Mutational analysis of a nanobody designed against ribosomal protein bS6

A leucine on one of the target's strands lay at the centre of the site, touched by all three complementarity-determining regions (CDRs) of the starting nanobody. The target was small ribosomal subunit protein bS6 from Planctomycetota. All structures and binding effects described here were predicted by computation, not measured in a laboratory.

Target sequence: MALNVYEGMFILDSGRYARDPEGVAAQVNKLVTDAGGEILVSRQWEERRLAYPIKGQRKGLYWLMYFRLDSLQLAELNRQFDLYDANIRNLFIKIDPRIVDELVKHAEAGPAAMADRQLPDLEEDEEGTEEDYEEDEE

Starting nanobody: QGQLVESGGGLVQPGGSLRLSCADAGDTFSNSQMAWYRQAPGKERELVARISAWGGIKYADFVKGRFTISRDNAKSTLYLQMNSLKPEDTAMYYCARRPSFILPGEYWGQGTRVTVSA

Predicted complex (target, then binder):
């Protein structure tokens, strides 16, 4: 059992969010706090076009969260987000404790304050991971 | 220490192959964005290949299908399979890991040398 800080990136249903922004935000936060997580920052980040439509949506709302959670709870948290229909995708990365304060500060400042915003992107980087190599493309 | 350790470099003739490995002893490998960079003598460091957090892959134009990036999260290891090597590929090759989605900057390995000469 280890209490870690995680960076969560979510792609949320833009239409659901537009109709009920407070309700969607509350549910995203509730899933984390119900798992015993402590939210350090949770906020809308950016709306971006998806590489392909997901659940009928051509756009997704990127949502950023930093939260503290027992590592044993992470699998269940992922399952709960998989069941939440406003959540298109989510990914959690364990954060080095030494940079947590800096990350929280930047997250509170927002995307407009950032010099470099290399968000996960379905469109530009989506090709899949391969174990084999390709030699003869030239 | 105990972050990123590259291996698999060496001397190879043109047309040959090498497989580079990068072991990440840190607990933060899984789902992190990882990349290979290279730096030839007298040149600036340049991206070779990148795996994004969600598995998307990007290659530099000069790769042209000759290299393949992959990773094994269970072993915390990043790979670069390099085929059809050319003398222009001679460089130090570095593994890099981005520590978060939103901050610039990367953790770097010490590098492994690749020399391609007749």
């Amino acid at each position: 059992m280890a209490l870690n800080v995680y960076e969560g990136m979510f792609i949320l249903d833009s239409g659901r969010y537009a109709r009920d922004p407070e309700g969607v935000a509350a549910q995203v936060n509730k899933l984390v706090t119900d798992a015993g997580g402590e939210i350090l920052v949770s906020r809308q980040w950016e709306e971006r076009r998806l590489a392909y439509p997901i659940k009928g949506q051509r756009k997704g709302l990127y949502w950023l969260m930093y939260f503290r959670l027992d590592s044993l709870q992470l699998a269940e948290l992922n399952r709960q987000f998989d069941l939440y229909d406003a959540n298109i995708r989510n990914l959690f990365i364990k954060i080095d404790p030494r940079i947590v304060d800096e990350l929280v500060k930047h997250a509170e400042a927002g995307p407009a304050a950032m010099a470099d915003r290399q968000l996960p992107d379905l469109e530009e980087d989506e090709e899949g991971t391969e174990e084999d190599y390709e030699e003869d493309e030239e | 220490q105990g972050q990123l350790v590259e291996s698999g470099g060496g001397l190879v003739q043109p047309g040959g192959s090498l497989r580079l490995s990068c072991a990440d002893a840190g607990d933060t490998f899984s789902n992190s964005q990882m990349a290979w960079y290279r730096q030839a003598p007298g040149k600036e460091r340049e991206l070779v290949a990148r795996i994004s957090a969600w598995g998307g892959i990007k290659y530099a134009d000069f790769v042209k299908g000759r290299f393949t990036i992959s990773r094994d999260n269970a072993k915390s290891t990043l790979y670069l399979q390099m085929n059809s090597l050319k003398p222009e590929d001679t460089a130090m090759y570095y593994c890099a890991r981005r520590p978060s989605f939103i901050l610039p900057g990367e953790y770097w390995g010490q590098g492994t040398r690749v020399t391609v000469s007749a």

Residues are numbered sequentially along each chain, not by an antibody scheme. In the starting model, binder residues Asn31, Ala53, Trp54 and Phe101 surrounded that leucine, target Leu91, while CDR3 also reached a helix and a long loop of the target. Each mutant was made from, and compared with, the best design so far, called the reference. All mutations were in the binder.

Mutant 1. Ser52 to His in CDR2, with Ile102 to Tyr in CDR3, weakened the modelled interaction. His52 reached target Glu123, where serine had no stable partner. Ile102 had nestled among target Trp45, Leu64, Tyr66, Leu103, His106 and Ala107; in a shifted pose, tyrosine kept Trp45 and Leu64 but traded the rest for Glu7 and Leu119. The larger, more polar ring may have fitted poorly between strands and helix, although neither mutation was tested alone.

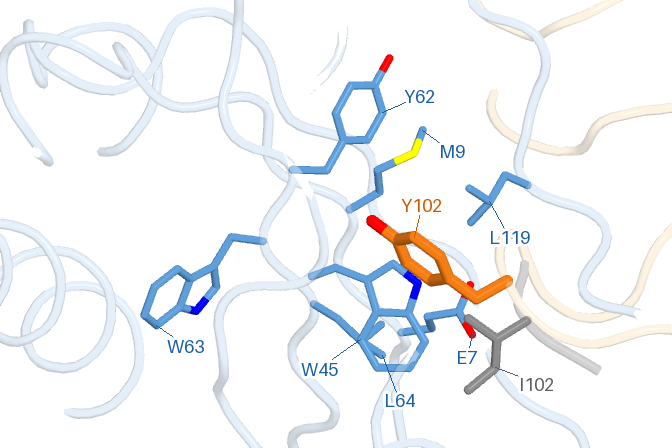
Ile102 to Tyr, with the old side chain in gray, the new one in orange, and target residues including Glu7, Trp45, Leu64 and Leu119 in blue. Dashes in these pictures mark polar contacts in a single prediction; a bond that most other predictions lack is treated as absent in the text.

Mutant 2. Gly56 to Pro in CDR2 was predicted to be neutral, and the reference was retained. Glycine had only grazed target Asp125 and Glu126, and proline found no lasting contact. The pose moved and some packing was lost elsewhere, including that of binder Arg98 on target Gln118, apparently at little cost.

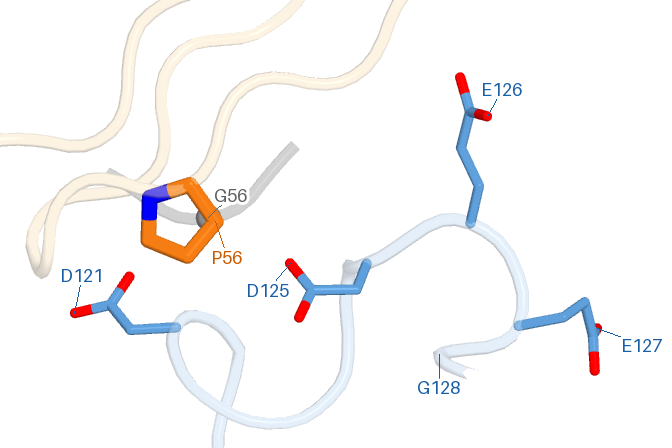
Gly56 to Pro, with target Asp121, Asp125 and Glu126.

Mutant 3. Four CDR3 mutations, Pro99 to Phe, Phe101 to Met, Ile102 to Val and Leu103 to Met, were together predicted to be strongly deleterious. The original residues had covered a largely hydrophobic surface, from target Met9, Leu91 and Ile93 on the strands to Ile99 and Leu103 on the helix. The mutant could not be placed reliably. Since the replacements were also nonpolar, shape probably mattered as well as hydrophobicity.

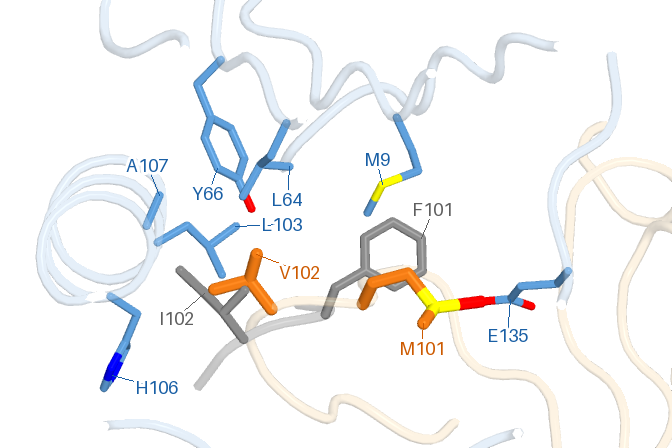
Ile102 to Val and Phe101 to Met, with target Met9, Leu64, Tyr66, Leu103 and His106.

Mutant 4. Combining Trp54 to Gln in CDR2 with Ser100 to Arg in CDR3 was expected to hurt severely. Trp54 had lain against target Ile11, Arg89, Asn90, Leu91 and Pro120, and Ser100 against target Leu103. No dependable pose emerged afterwards. Either removing the broad indole ring or putting a bulky charge beside a leucine could have been responsible.

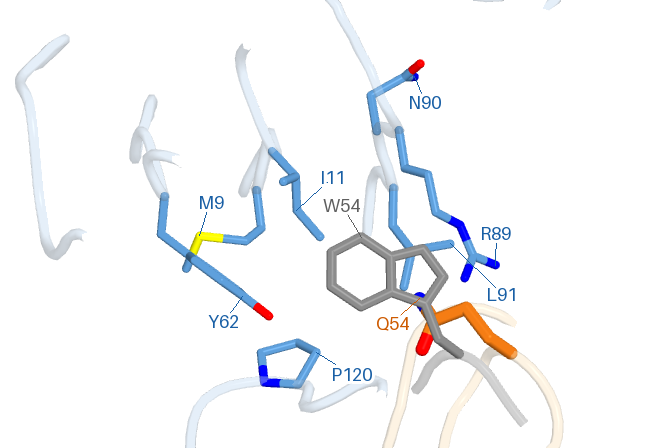
Trp54 to Gln, overlaid on the reference pose, with target Ile11, Arg89, Asn90, Leu91 and Pro120.

Mutant 5. With Leu103 to Phe and Pro104 to Gln in CDR3, the modelled interaction became stronger. The binder's leucine had rested on target Glu102, Leu103 and His106, whereas phenylalanine lay on Ile99 and Leu103 of the same helix. Gln104 only brushed target Asp116, against which proline had packed. As the pose shifted, binder Arg50 gained a salt bridge to target Asp121, though some packing elsewhere was lost. The aromatic ring, the salt bridge or a loop freed from proline's constraint may each have contributed. Both mutations were carried forward.

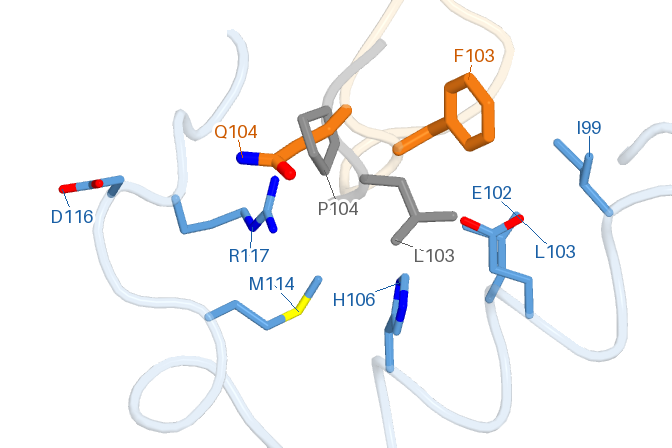
Leu103 to Phe and Pro104 to Gln, with target Ile99, Glu102, Leu103, His106 and Asp116.

Mutant 6. Ala53 to Gly in CDR2 was predicted to be beneficial and entered the reference. Both residues made only marginal contact with target Leu91, and the altered pose lost the packing of binder Tyr107 on target Asp96. The contacts did not explain the gain; glycine's backbone freedom may have helped the loop settle.

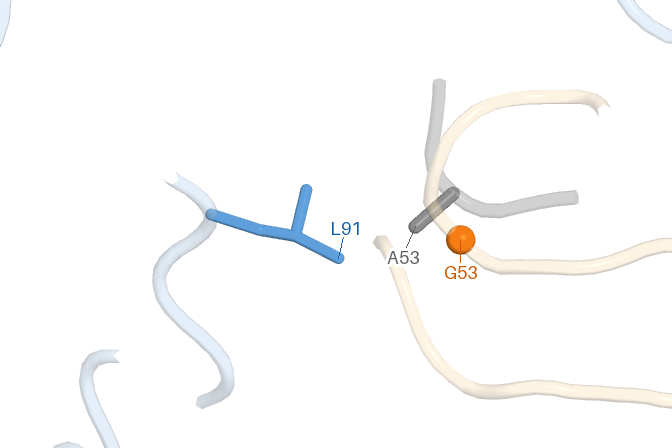
Ala53 to Gly, with target Leu91.

Mutant 7. Asn31 to Gln and Ser32 to Asn in CDR1, with Pro99 to Leu and Glu106 to Asp in CDR3, were expected to help. Gln31 preserved the contact with target Leu91 and the hydrogen bond to the Phe92 backbone, and also packed against Phe92. Asn32 rested on target Ile93, which serine had scarcely reached. Leu99 stayed on target Ile99, and binder position 106 had no consistent partner before or after. In the adjusted pose, binder Thr28 gained a hydrogen bond to the target Lys94 backbone, while binder Ile102 lost some helix contacts. Longer CDR1 side chains plausibly fitted the strand better, but no mutation was isolated. All four passed into the reference.

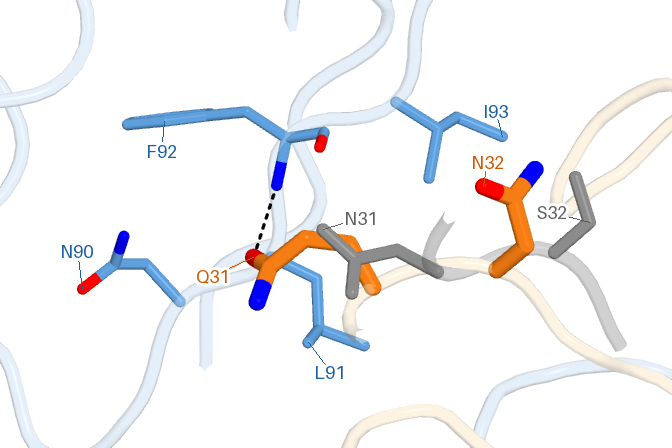
Asn31 to Gln and Ser32 to Asn, with target Asn90, Leu91, Phe92 and Ile93.

Mutant 8. The modelled interaction grew weaker with Gln104 to Glu in CDR3. Glutamine had lightly touched target Asp116; glutamate lay against it, bringing negative charges together. Because the two side chains are nearly the same size, repulsion was the likely cause. Binder Ser52 also lost its hydrogen bond to the target Asp121 backbone.

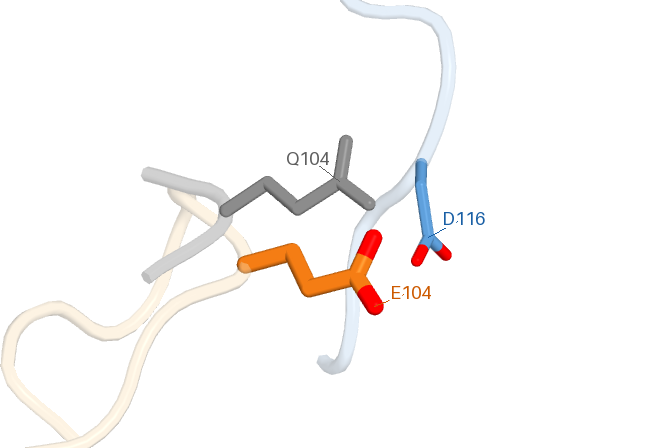
Gln104 to Glu, with target Asp116.

Mutant 9. Trp54 to Phe in CDR2 and Phe101 to His in CDR3 made the modelled interaction much weaker. Phe54 retained much of tryptophan's packing but lost target Tyr62 and Asp121, along with hydrogen bonds to the Asn90 and Glu123 backbones. His101 added a hydrogen bond to target Glu7 but no longer packed against Glu7 or Met9. The pose moved and CDR1 contacts were lost too. Aromatic character alone seemed insufficient at one or both positions.

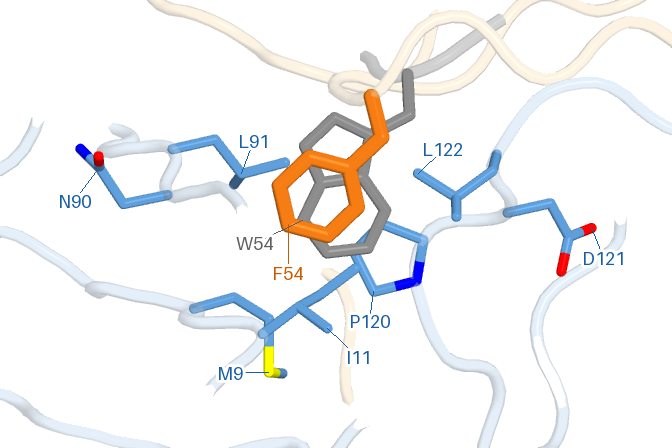
Trp54 to Phe, with target Met9, Ile11, Asn90, Leu91 and Pro120.

Mutant 10. Gly55 to Lys and Gly56 to Ala in CDR2, with Arg98 to Lys and Phe101 to Ile in CDR3, were predicted to be highly deleterious. Lys55 lost glycine's faint contact with the target loop. Ala56 touched target Glu123 but lacked the backbone hydrogen bond that Gly56 had by now formed with target Asp121. Lys98 gave up arginine's packing and hydrogen bond with target Gln118. Ile101 kept the same partners as phenylalanine, suggesting that a looser hold on the target loop contributed.

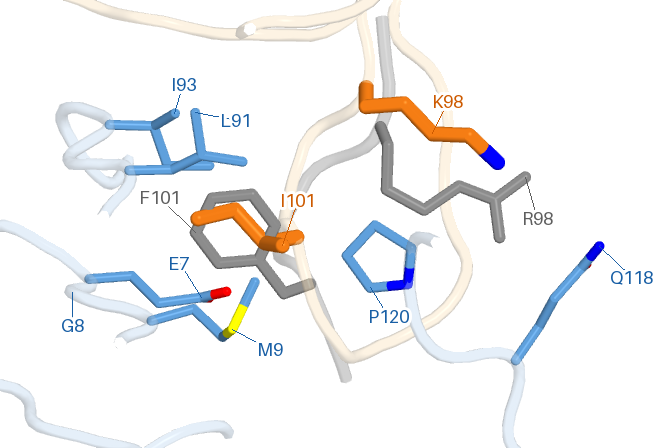
Phe101 to Ile and Arg98 to Lys, with target Glu7, Met9, Leu91, Ile93, Gln118 and Pro120.

Mutant 11. Ser52 to Asp in CDR2, paired with Phe101 to Met in CDR3, was expected to hurt greatly. Ser52 had packed against target Pro120 and bonded to the Asp121 backbone, while Phe101 had bridged the target's strands and Pro120. The mutant had no trustworthy pose. A carboxylate beside an acidic loop and a flexible chain in place of a ring were both plausible liabilities.

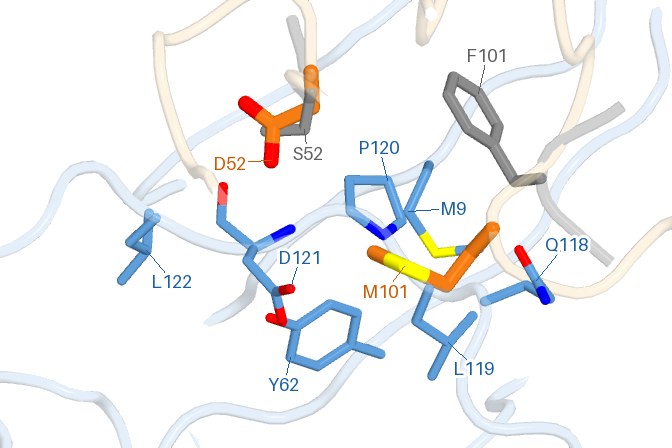
Phe101 to Met and Ser52 to Asp, overlaid on the reference pose, with target Met9, Pro120 and Asp121.

Mutant 12. For Gly53 to Ile and Gly56 to Tyr, both in CDR2, the prediction was strongly deleterious. The glycines had sat beside target Leu91 and Asp121, respectively, and the mutant's placement was too uncertain to assign contacts. Bulky side chains may have crowded this turn. Position 56 had accepted proline in mutant 2, but that was before its backbone bond to the target appeared.

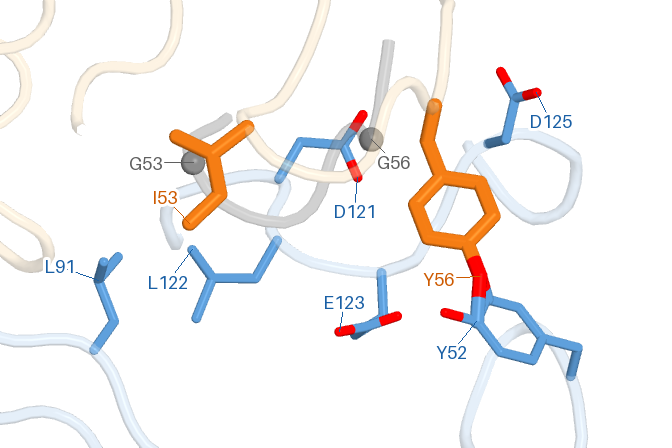
Gly56 to Tyr and Gly53 to Ile, with target Leu91, Asp121, Leu122 and Glu123.

Mutant 13. Phe101 to Pro in CDR3 was, by itself, predicted to be severely deleterious. Phenylalanine had packed against target Glu7, Met9, Leu91, Ile93 and Pro120, with its backbone hydrogen-bonded to Glu7. No reliable complex was obtained. Proline lacks both the aromatic ring and a backbone amide hydrogen, so packing, bonding and loop shape could all have suffered.

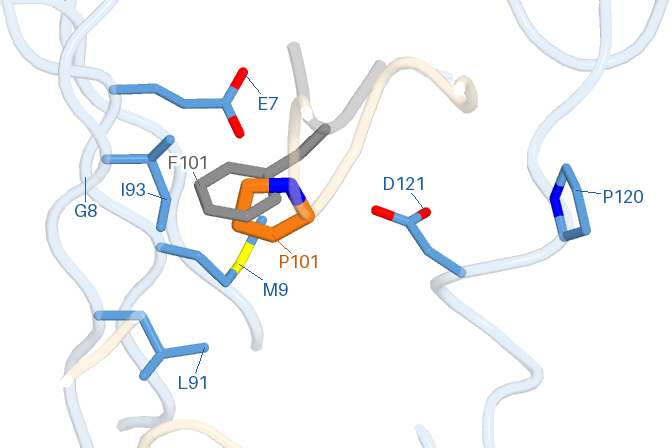
Phe101 to Pro, with target Glu7, Met9, Leu91, Ile93 and Pro120.

Mutant 14. Trp54 to Phe in CDR2, this time with Leu99 to Thr in CDR3, greatly weakened the modelled interaction. Phe54 retained only target Arg89, Asn90 and Leu91, and the shorter Thr99 merely skimmed target Ile99. In the displaced pose, binder Ser52 and Gly56 lost their bonds to target Asp121. Together with mutant 9, this suggested that the indole helped hold the target loop, although Trp54 was never mutated alone.

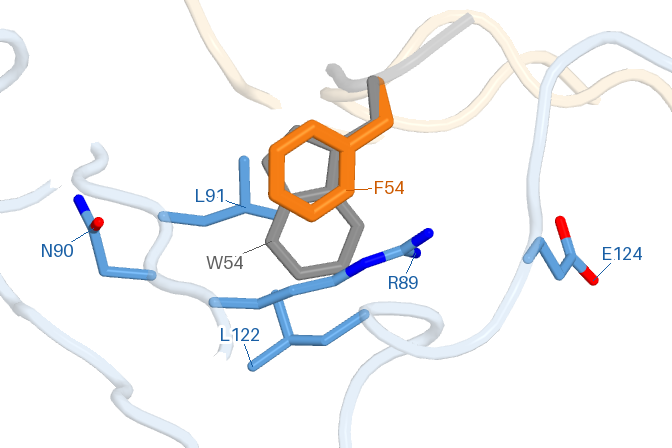
Trp54 to Phe, with the reference binder overlaid on the mutant pose, beside target Arg89, Asn90 and Leu91.

Mutant 15. Gln31 to Ile and Asn32 to Tyr in CDR1 were expected to hurt badly. The amide side chains had lined target Leu91, Phe92 and Ile93, and their replacements yielded no credible pose. Isoleucine's side chain cannot reproduce the hydrogen bond to the target Phe92 backbone, and tyrosine may have been too large; the effects were not separated.

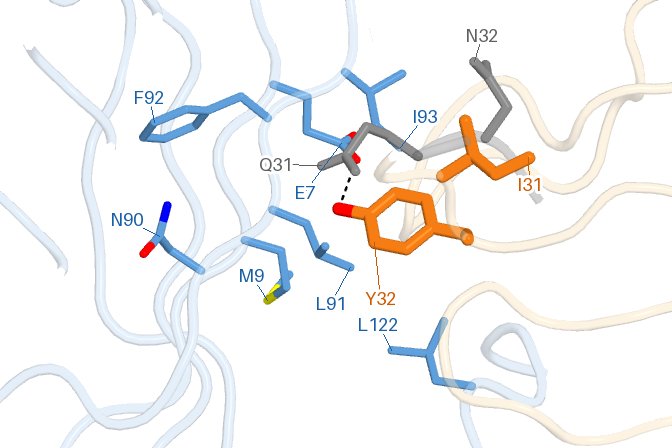
Gln31 to Ile and Asn32 to Tyr, with target Leu91, Phe92 and Ile93.

Mutant 16. Thr28 to Ile in CDR1 left the modelled interaction far weaker. Threonine had packed against target Ile93 and hydrogen-bonded to the Lys94 backbone, whereas isoleucine contacted target Tyr6 and Leu74. Binder Asn32 also came away from target Ile93. As both side chains are beta-branched, loss of the hydroxyl was the probable cause.

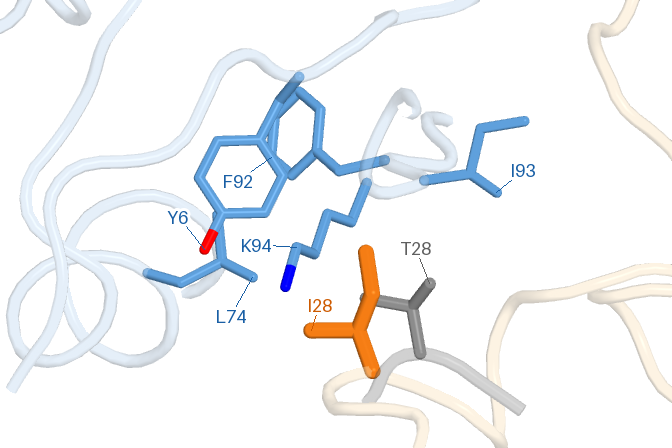
Thr28 to Ile, with target Tyr6, Leu74, Ile93 and Lys94.

The best design overall was mutant 7, which had a confidently modelled interface and was predicted to be far better than the start. It carried Asn31 to Gln, Ser32 to Asn, Ala53 to Gly, Pro99 to Leu, Leu103 to Phe, Pro104 to Gln and Glu106 to Asp.

Final nanobody: QGQLVESGGGLVQPGGSLRLSCADAGDTFSQNQMAWYRQAPGKERELVARISGWGGIKYADFVKGRFTISRDNAKSTLYLQMNSLKPEDTAMYYCARRLSFIFQGDYWGQGTRVTVSA

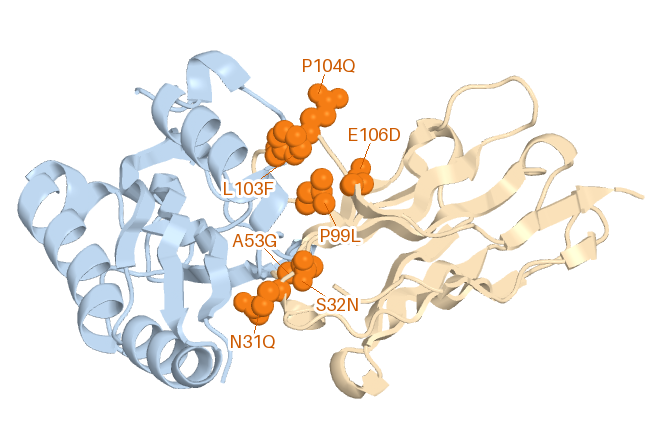
The whole final complex, with the target in pale blue, the binder in pale orange and side chains that differ from the start as orange spheres.

The predictions favored a binder with two large aromatic anchors, Trp54 and Phe101, between the hydrophobic strand surface around target Leu91 and the loop at target Pro120. Beside them, the favored design set nonpolar Ile102 against target Trp45 and Leu64, and Leu99 and Phe103 against the target helix. At the rim, the models preferred polar residues able to bond to the target backbone, namely Thr28, Gln31 and Ser52, with Arg50 and Arg98 engaging target Asp121 and Gln118 and glycines at binder positions 53 and 56. They disfavored negative charge near target Asp116, proline at binder position 101 and a nonpolar replacement for Thr28. On the less direct evidence of combined mutations, they also argued against a smaller residue at binder position 54, bulk in the CDR2 turn and an acid at position 52.